The target was the antitoxin component YwqK of the YwqJK toxin-antitoxin module from Flavobacterium.

Target sequence: MKTTFLTLCSLFSAVAFAQEINKTDDKGQRHGLWKGIYEDTKYPRYEGTFDHGKETGVFKYFDNTKAGPVIGTRDFSANDGSNYSIFFDQKGNKVSEGKIVNKEHEGEWKIYHKGGKPVMTLEYYKNGKLDGIRKTFYPNGAIAEEVTYVNGVKQGIYKKYSDKGVVIEETGYFNDQFDGPSIYRNAANEVTVRGQFKNGKKSGIWKFYEKNKLVKEVNAKKVNDMTFKMVTDSDGKKKPTELKSKTE

Starting minibinder sequence: MLEELIKEFRKKGEKEVVRALEDPEDFKERVEVALLFKKDGEPIEYSIDDIEEFVEYLLDLAKKDKSLKKVAEKLEEILEIVREFKEENK

Predicted structure:
């Protein structure tokens, strides 16, 4: 506010020249340009425009540092209550982006490797819950993992890839638990293990292969509750751990 | 006596110790399966060194009682299997 500007502009013009921020309308709703600060540092926190209590246009969010780089934007220009959000690191590289509806993730979301490229994770939301195929990628851009979500839970085939594109694991999911066939492969694309899960546990016969030849079959009952945990006692001697419930 | 030792470890809740003492051949199979899953990179709560140390513990226990001679002989066989696996996969 410059009180010395009365020489060139009318008093009304000088007031109009000072940008009015942080105002409310007749009903006490935010209206026009708004700028917030961090209470501890007084550095800028955000800025954006309201239309009678509703966000409009692009909001910017700033890091709580003297340099104050933009660490996020939300674009409300669709004027339907949704926004497109982009998050950045302190160097301006993208961290993540996607649509927000009713304060929840909606549709395609991207999460980036350090440095803003390439995409690290591609995932899909419906009504704030993961729904669709979630993919992850190695830093070189090759696919690393795929898993299907339905209404927020893992459901369907999980795949893990080597960085050379070999499917090194394929396993079924039902309701966030391993369920159905399981296949493992080595780097040469040779099957090393075949088996299955039921209700999160290995079940039935598991088959082990070396150089494409079956070398062993095992009933899953042999492995379902194995433990070889050792602990060191007060005398420095190693012994098996005592396994007790929390209710003892 | 073997039965008394088993009762002692059962009271302590040492399930895998009891299994090894009651049926050493079954325990051998369980160790062999654990090594197979480690070879294929399955996530298991324990390391190969944990397996070796567990078998060494059982063998030391079995050597202190002459009534456990056959158990000790099987455990020596099992320990060699674990150690050969470690050499092949170092």
């Amino acid at each position: 506010m410059k009180t010395t500007f009365l020489t060139l502009c009318s008093l009304f013009s000088a007031v109009a020249f000072a940008q009015e921020i942080n105002k409310t309308d007749d009903k006490g709703q935010r209206h026009g340009l708004w700028k917030g600060i961090y209470e501890d540092t007084k550095y800028p926190r955000y800025e954006g425009t309201f239309d009678h209590g509703k966000e409009t246009g692009v909001f910017k969010y700033f890091d709580n540092t003297k340099a104050g780089p933009v660490i996020g934007t939300r674009d409300f220009s669709a004027n339907d209550g949704s926004n497109y959000s982009i998050f950045f690191d302190q160097k301006g590289n993208k961290v993540s982006e996607g649509k927000i509806v009713n304060k929840e993730h909606e549709g395609e979301w991207k999460i980036y490797h350090k440095g803003g490229k390439p995409v690290m994770t591609l995932e899909y939301y419906k009504n704030g819950k993961l729904d669709g195929i979630r993919k992850t990628f190695y830093p070189n851009g090759a696919i690393a993992e795929e898993v299907t979500y339905v209404n927020g839970v893992k459901q369907g085939i999980y795949k893990k890839y080597s960085d050379k594109g070999v499917v090194i694991e394929e396993t079924g999911y039902f309701n966030d638990q391993f369920d159905g066939p399981s296949i493992y492969r080595n780097a040469a694309n040779e099957v090393t293990v075949r088996g299955q899960f039921k209700n999160g546990k290995k079940s039935g016969i598991w088959k082990f292969y070396e150089k494409n030849k079956l070398v062993k079959e095992v009933n899953a009952k042999k492995v379902n509750d194995m433990t070889f945990k050792m602990v060191t006692d007060s005398d420095g001697k190693k012994k098996p751990t005592e396994l007790k419930s929390k209710t003892e | 006596m073997l039965e008394e030792l088993i009762k002692e470890f059962r009271k302590k809740g040492e399930k895998e110790v009891v299994r090894a003492l009651e049926d050493p051949e079954d325990f051998k199979e369980r160790v062999e399966v654990a090594l197979l899953f480690k070879k294929d990179g399955e996530p298991i709560e324990y390391s190969i060194d944990d397996i070796e140390e567990f078998v060494e513990y059982l063998l030391d226990l079995a050597k202190k009682d002459k009534s456990l001679k056959k158990v000790a002989e099987k455990l020596e066989e099992i320990l060699e299997i674990v150690r050969e696996f470690k050499e092949e996969n170092k």

All structures and outcomes described here were predicted by computation, and none was checked by experiment.

## Trial 1: A34L

The edit A34L, in the binder's third helix, left predicted affinity about the same. Alanine had rested against the target's M226, and leucine reached V223 as well, while the binder's Y46 gained hydrogen bonds to the target backbone. The site apparently had room for a larger hydrophobic group without rewarding it. The starting design remained the baseline.

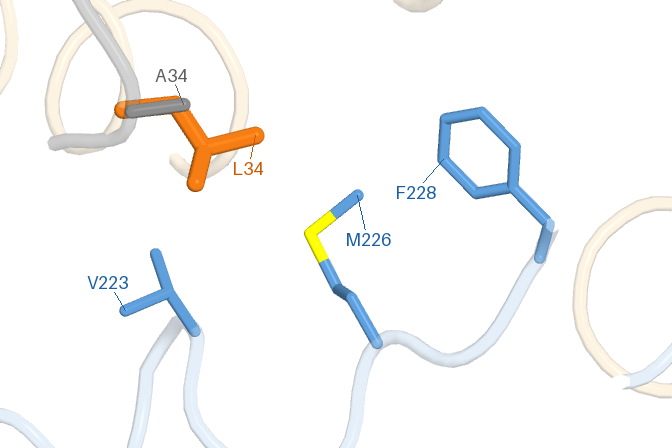
A34L is shown with the old side chain in gray, the new one in orange, and target residues V223, M226 and F228 in blue. The close-ups each come from a single predicted structure, whose polar contacts are dashed; the discussion ignores those that don't recur across predictions.

## Trial 2: R30F/Y46R

With R30F/Y46R, predicted binding was weaker. R30, in the third helix, had lain against the target's K222 and M226 and hydrogen-bonded to the K222 backbone. The binder's loop residue Y46 had covered target residues M226, T227 and F228. The variant could not be placed reliably, so its contacts were unknown. Either removing a hydrogen-bond donor or bringing a charge to a largely nonpolar patch could have been responsible.

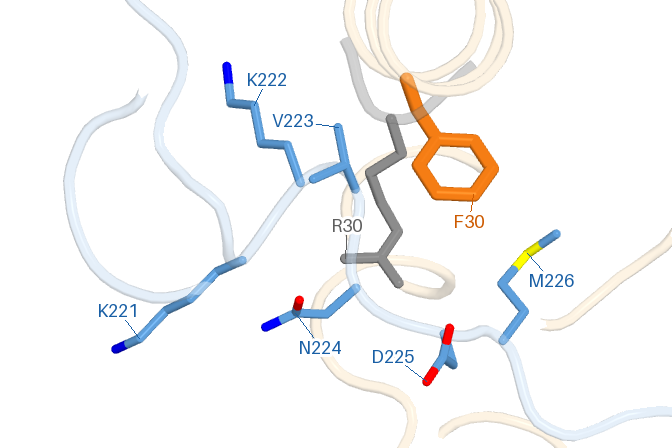
R30F is shown with the target stretch from K221 to M226.

## Trial 3: V33Y

V33Y made a poorer predicted binder. The valine, midway along the third helix, had nestled against the target's V218 and V223. No dependable arrangement of the complex emerged with tyrosine, whose ring may have been too bulky for this close meeting of small hydrophobic groups.

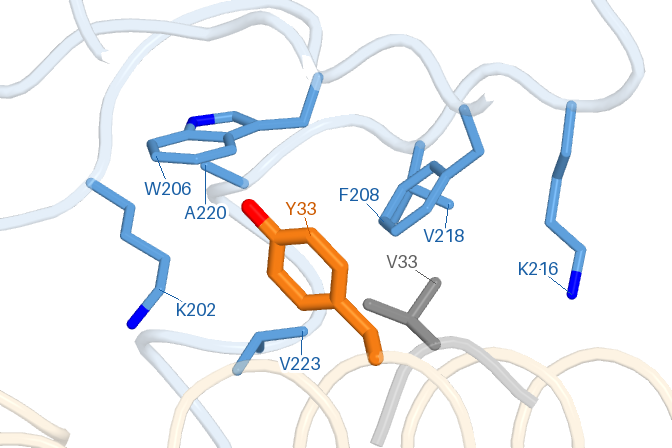
V33Y is shown among target residues including F208, V218 and V223.

## Trial 4: E16Q

Predicted affinity rose with E16Q, in the second helix. Glutamate had only grazed the target's M226, T227 and F228. Glutamine settled against M226 and T227 and hydrogen-bonded to the backbone of the target's D225, while its own backbone bonded to E242. An amide can donate a hydrogen bond where a carboxylate cannot, and a neutral group probably sat more easily near these acidic target residues. E16Q was carried forward in the new baseline.

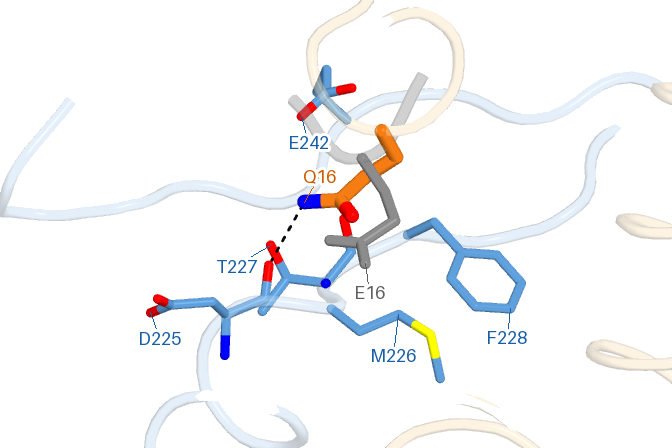
E16Q is shown with target residues D225, M226, T227, F228 and E242.

## Trial 5: E53T

E53T, in the fourth helix, made no appreciable difference to predicted binding. Threonine kept the contacts with the target's M230 and K238 but gave up the salt bridge to that lysine. The ion pair seemed to contribute little, as often happens where water competes for the charges. The edit was not retained.

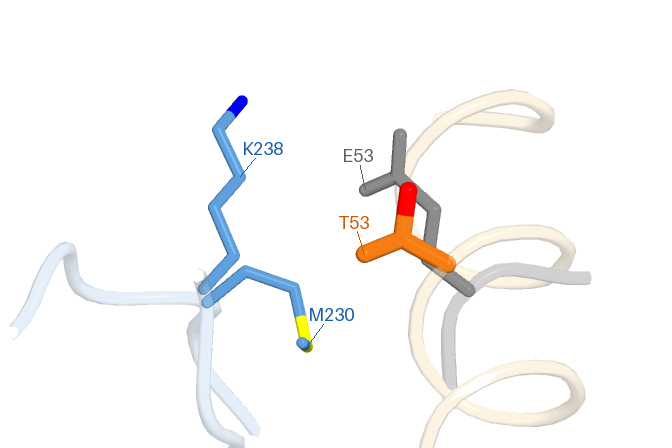
E53T is shown beside target residues M230 and K238.

## Trial 6: L36V/F54L

After L36V/F54L, predicted affinity was essentially unchanged. In the third helix, V36 still met the target's F208 and K216, and in the fourth, L54 still met F228 and P240. Smaller hydrophobic side chains thus appeared adequate, at least in combination, even though the binder's Q16 lost its hydrogen bond to the target's D225. The baseline stayed as it was.

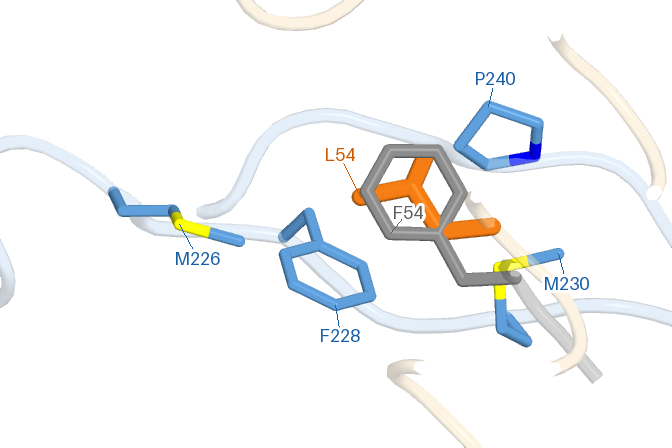
F54L is shown with target residues M226, F228, M230 and P240.

## Trial 7: D26Y

Predicted affinity fell with D26Y. The aspartate, early in the third helix, had formed a salt bridge with the target's K222, which a neutral tyrosine could not reproduce. The variant's position on the target was uncertain, leaving the lost charge a plausible cause and the added bulk another.

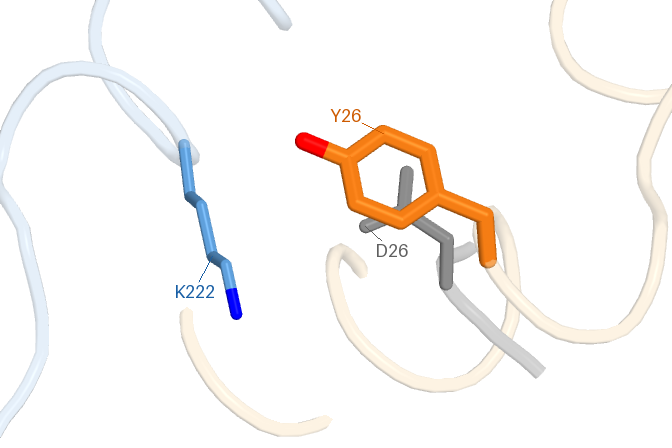
D26Y is shown beside the target's K222.

## Trial 8: R30A/I44Q

The R30A/I44Q variant was a poorer predicted binder. Alanine at position 30 scarcely reached the target's K222 and M226 and lacked arginine's hydrogen bond to the K222 backbone. In the loop after the third helix, I44 had touched the target's V223, whereas glutamine found no lasting partner. Both edits removed contacts, so their shares of the loss could not be separated.

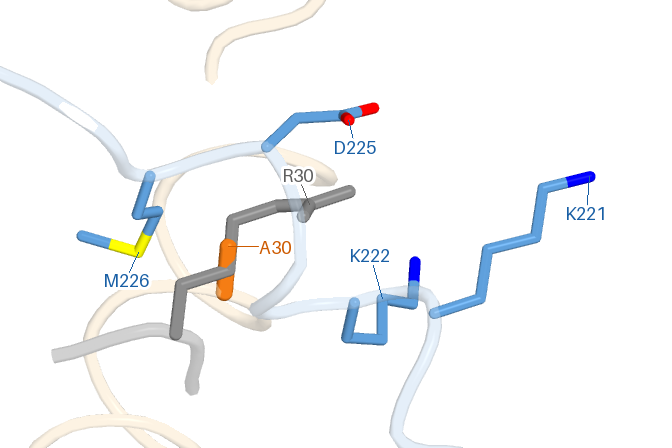
R30A is shown with target residues K221, K222, D225 and M226.

## Trial 9: F37L

F37L, in the third helix, weakened predicted binding. Phenylalanine had sat among the target's K202, W206, F208 and V218. Leucine touched K202 and V223 but neither aromatic residue. This suggested that hydrophobicity alone was insufficient and that the site favored the breadth of a ring.

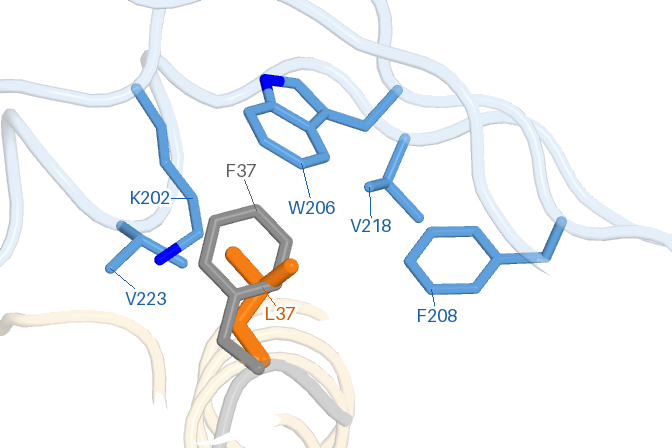
F37L is shown among target residues K202, W206, F208, V218 and V223.

## Trial 10: Y57E

With Y57E, in the fourth helix, predicted affinity fell. Tyrosine had lain against the target's K239 and P240. Glutamate touched both, and K238 too, yet formed no salt bridge with either lysine. An aromatic face pairs well with proline and with the hydrocarbon part of lysine, and that probably mattered more here than opposite charge.

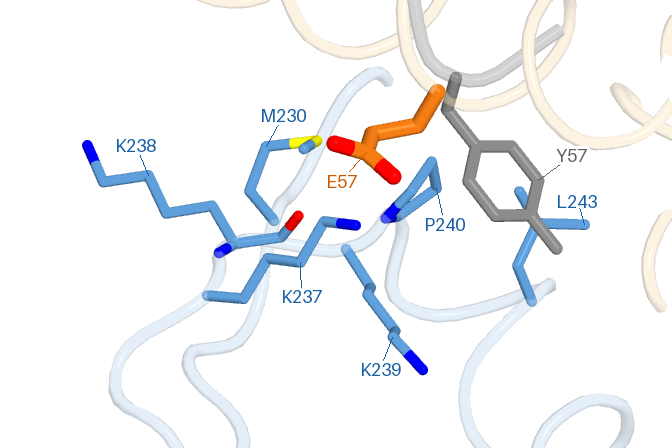
Y57E is shown with target residues including K238, K239 and P240.

## Trial 11: E42V

E42V made predicted binding far stronger. From the loop after the third helix, glutamate had touched the target's W206, hydrogen-bonded to Y184 and formed a salt bridge with K202. Valine gave up those polar bonds and fitted against Y184, V193 and W206. This patch was largely hydrophobic, and the glutamate's bonds had probably failed to repay the cost of stripping water from its charge. E42V joined E16Q in the baseline.

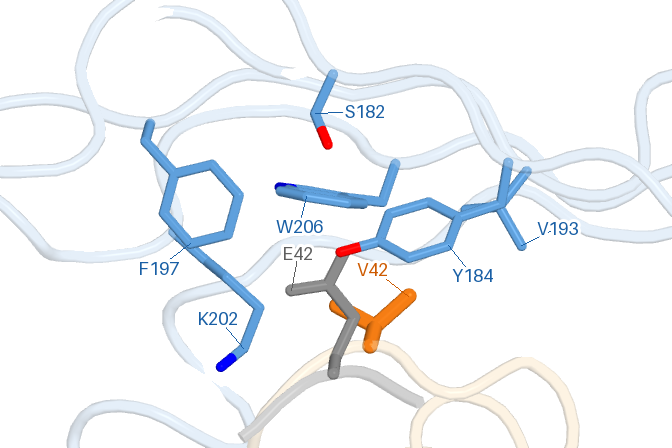
E42V is shown with target residues including Y184, V193, K202 and W206.

## Trial 12: R30Y

R30Y gave a poorer predicted binder. In this baseline, arginine hydrogen-bonded to the target backbone at K221 and K222. Tyrosine lay against K222, V223 and M226 and bonded to the M226 backbone instead. Arginine was therefore preferred despite the nearby positive charge of K222, perhaps because its long side chain could offer several donors to the carbonyls of that short target helix. The paired edits containing R30F and R30A agreed with this reading.

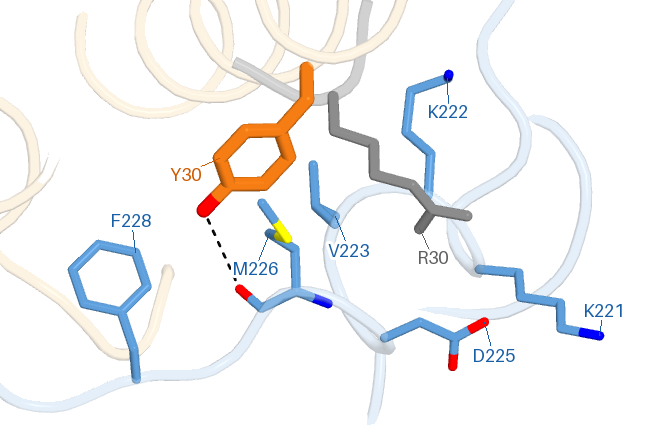
R30Y is shown with target residues including K221, K222, V223 and M226.

## Trial 13: F37V

Predicted affinity fell steeply with F37V. Phenylalanine had spanned the target's K202, W206, F208, V218 and V223, of which valine reached only F208. The binder's R30 and V33 also lost contacts. Together with F37L, this pointed to a pocket that needed filling by a large side chain.

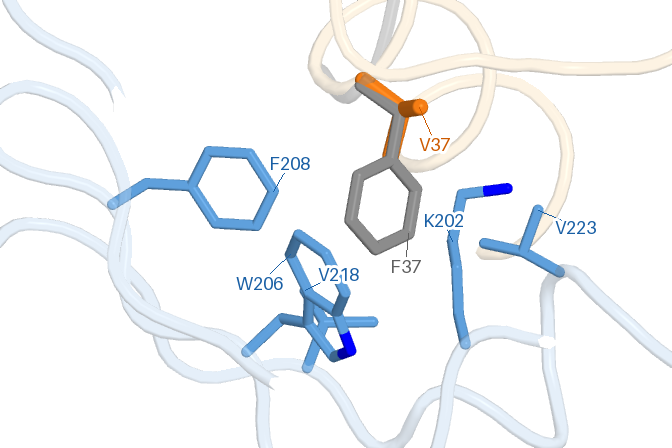
F37V is shown among target residues K202, W206, F208, V218 and V223.

## Trial 14: E14V/Q16I

With E14V/Q16I, predicted binding was much weaker. The binder's loop residue E14 had only brushed the target's P240 and E242, while Q16 had engaged M226, T227 and the D225 backbone. The variant yielded no trustworthy model of the complex. Isoleucine's side chain could not have supplied glutamine's hydrogen bond, which made position 16 a likely cause, although E14V could not be excluded.

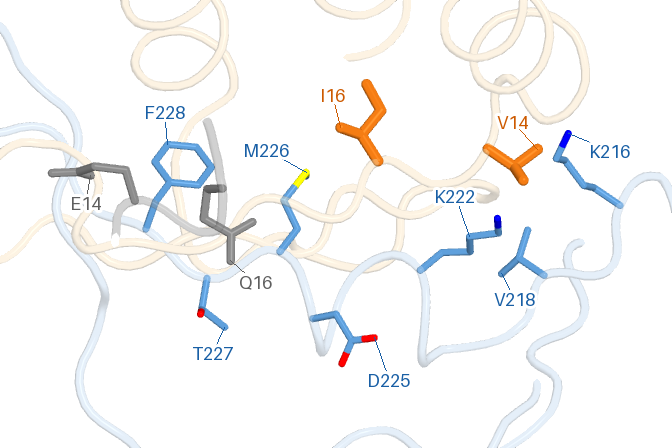
Q16I and E14V are shown with the variant laid onto the baseline's pose, with target residues including D225, M226, T227 and F228.

## Trial 15: E29K/D50P

E29K/D50P produced a far poorer predicted binder. E29, in the third helix, had formed a salt bridge with the target's K222, whereas lysine made no persistent contact. In the fourth helix, proline kept the contacts of D50 with the target's F228 and M230. Reversing the charge beside K222 probably hurt, but proline lacks a backbone amide hydrogen and may also have unsettled its helix.

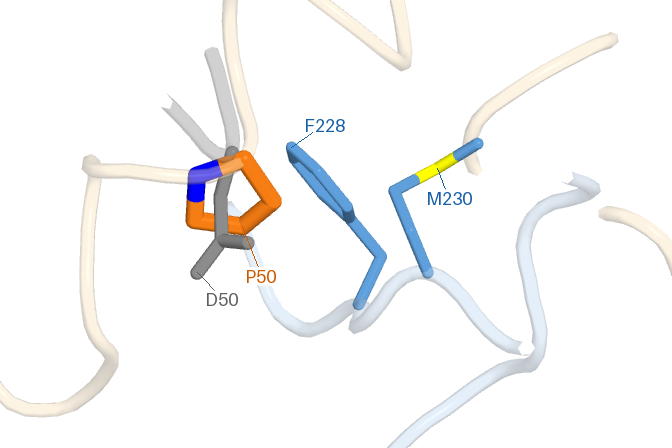
D50P is shown beside target residues F228 and M230.

## Trial 16: D40G/I44Y

Predicted affinity fell after D40G/I44Y. D40, late in the third helix, had leaned on the target's V193, which glycine hardly reached. Position 44 went from a glancing contact with the target's K202 to a firmer one with V223, and the neighboring binder loop gained contacts. The loss at V193 or glycine's poor helix-forming tendency may have outweighed those gains, but neither edit was tested alone.

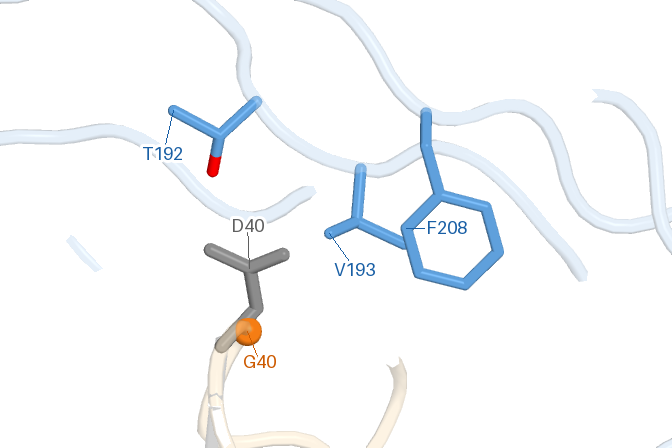
D40G is shown with target residues T192, V193 and F208.

## Trial 17: K38Q

K38Q, in the third helix, led to weaker predicted binding. Neither lysine nor glutamine held a stable contact with the target. Elsewhere, the binder gained contacts with the target's F228 and lost others, including the hydrogen bond from its R30 to the target's K221 backbone. These shifts did not clearly explain the result.

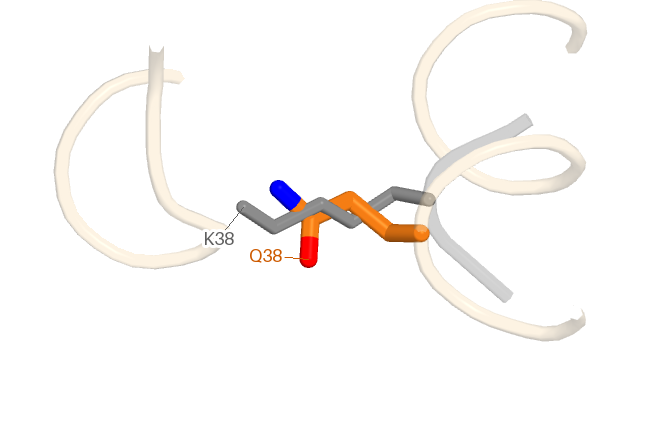
K38Q is shown with no target residue near enough to be drawn.

## Trial 18: F27Y/Y46V

F27Y/Y46V made a better predicted binder. In the third helix, F27 had rested on the target's M226, which tyrosine only skimmed. In the loop, V46 kept the contacts of Y46 with the target's M226 and F228. The binder's Q16 exchanged its contacts with the target's M226 and T227 for a side-chain hydrogen bond to E242, and its R19 traded a bond to the target's D225 backbone for a salt bridge with that residue. The benefit may have come from this resettling, and neither edit could be credited alone. Both were kept.

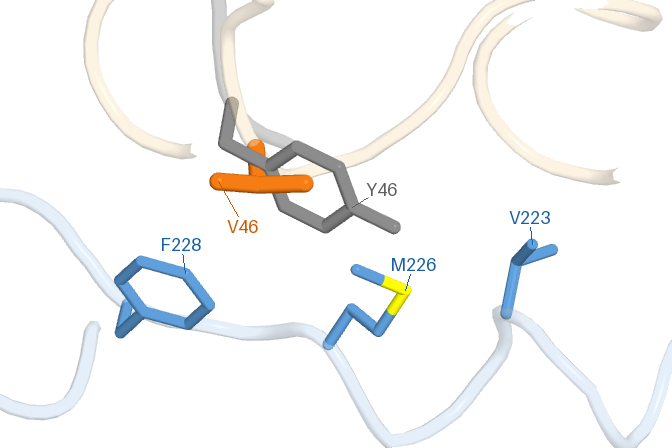
Y46V is shown with target residues V223, M226 and F228.

## The resulting design

The best design overall carried E16Q/F27Y/E42V/Y46V. Its predicted binding was far stronger than that of the starting design, and its interface was modelled with confidence.

Final sequence: MLEELIKEFRKKGEKQVVRALEDPEDYKERVEVALLFKKDGVPIEVSIDDIEEFVEYLLDLAKKDKSLKKVAEKLEEILEIVREFKEENK

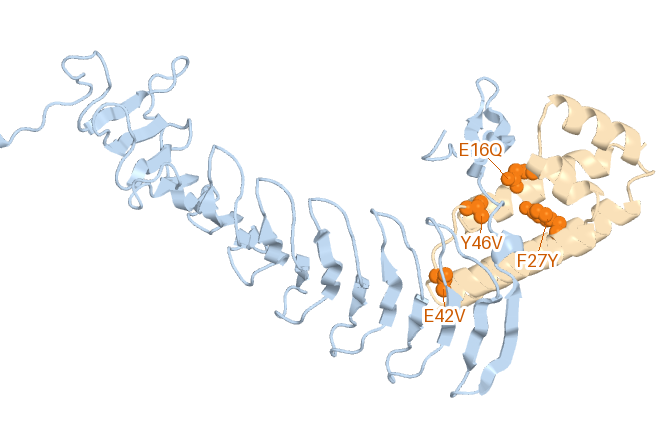
The whole final complex is shown with the target in pale blue, the binder in pale orange, and the side chains changed by E16Q/F27Y/E42V/Y46V as orange spheres.

## What the target wanted

The predictions favored hydrophobic side chains sized to their sites. Binder position 37 called for a large ring against the target's W206 and F208, and position 33 for a compact group against V218 and V223. At binder position 42, valine on the target's Y184, V193 and W206 was much preferred to glutamate, despite the polar bonds sacrificed. Tyrosine at position 57 suited the target's K239 and P240. Aliphatic residues served at binder positions 46 and 54 beside the target's F228, though each was tried only in a paired edit.

Among polar groups, the predictions favored donors that reached the target backbone: glutamine at binder position 16 for D225, and arginine at position 30 for K222. They also supported keeping the binder's acidic D26 and E29 beside the target's K222, with less direct evidence for E29. The changes to avoid were shrinking position 37, putting a bulky ring at 33, replacing R30, removing the acids facing K222, and placing glutamate at 16, 42 or 57.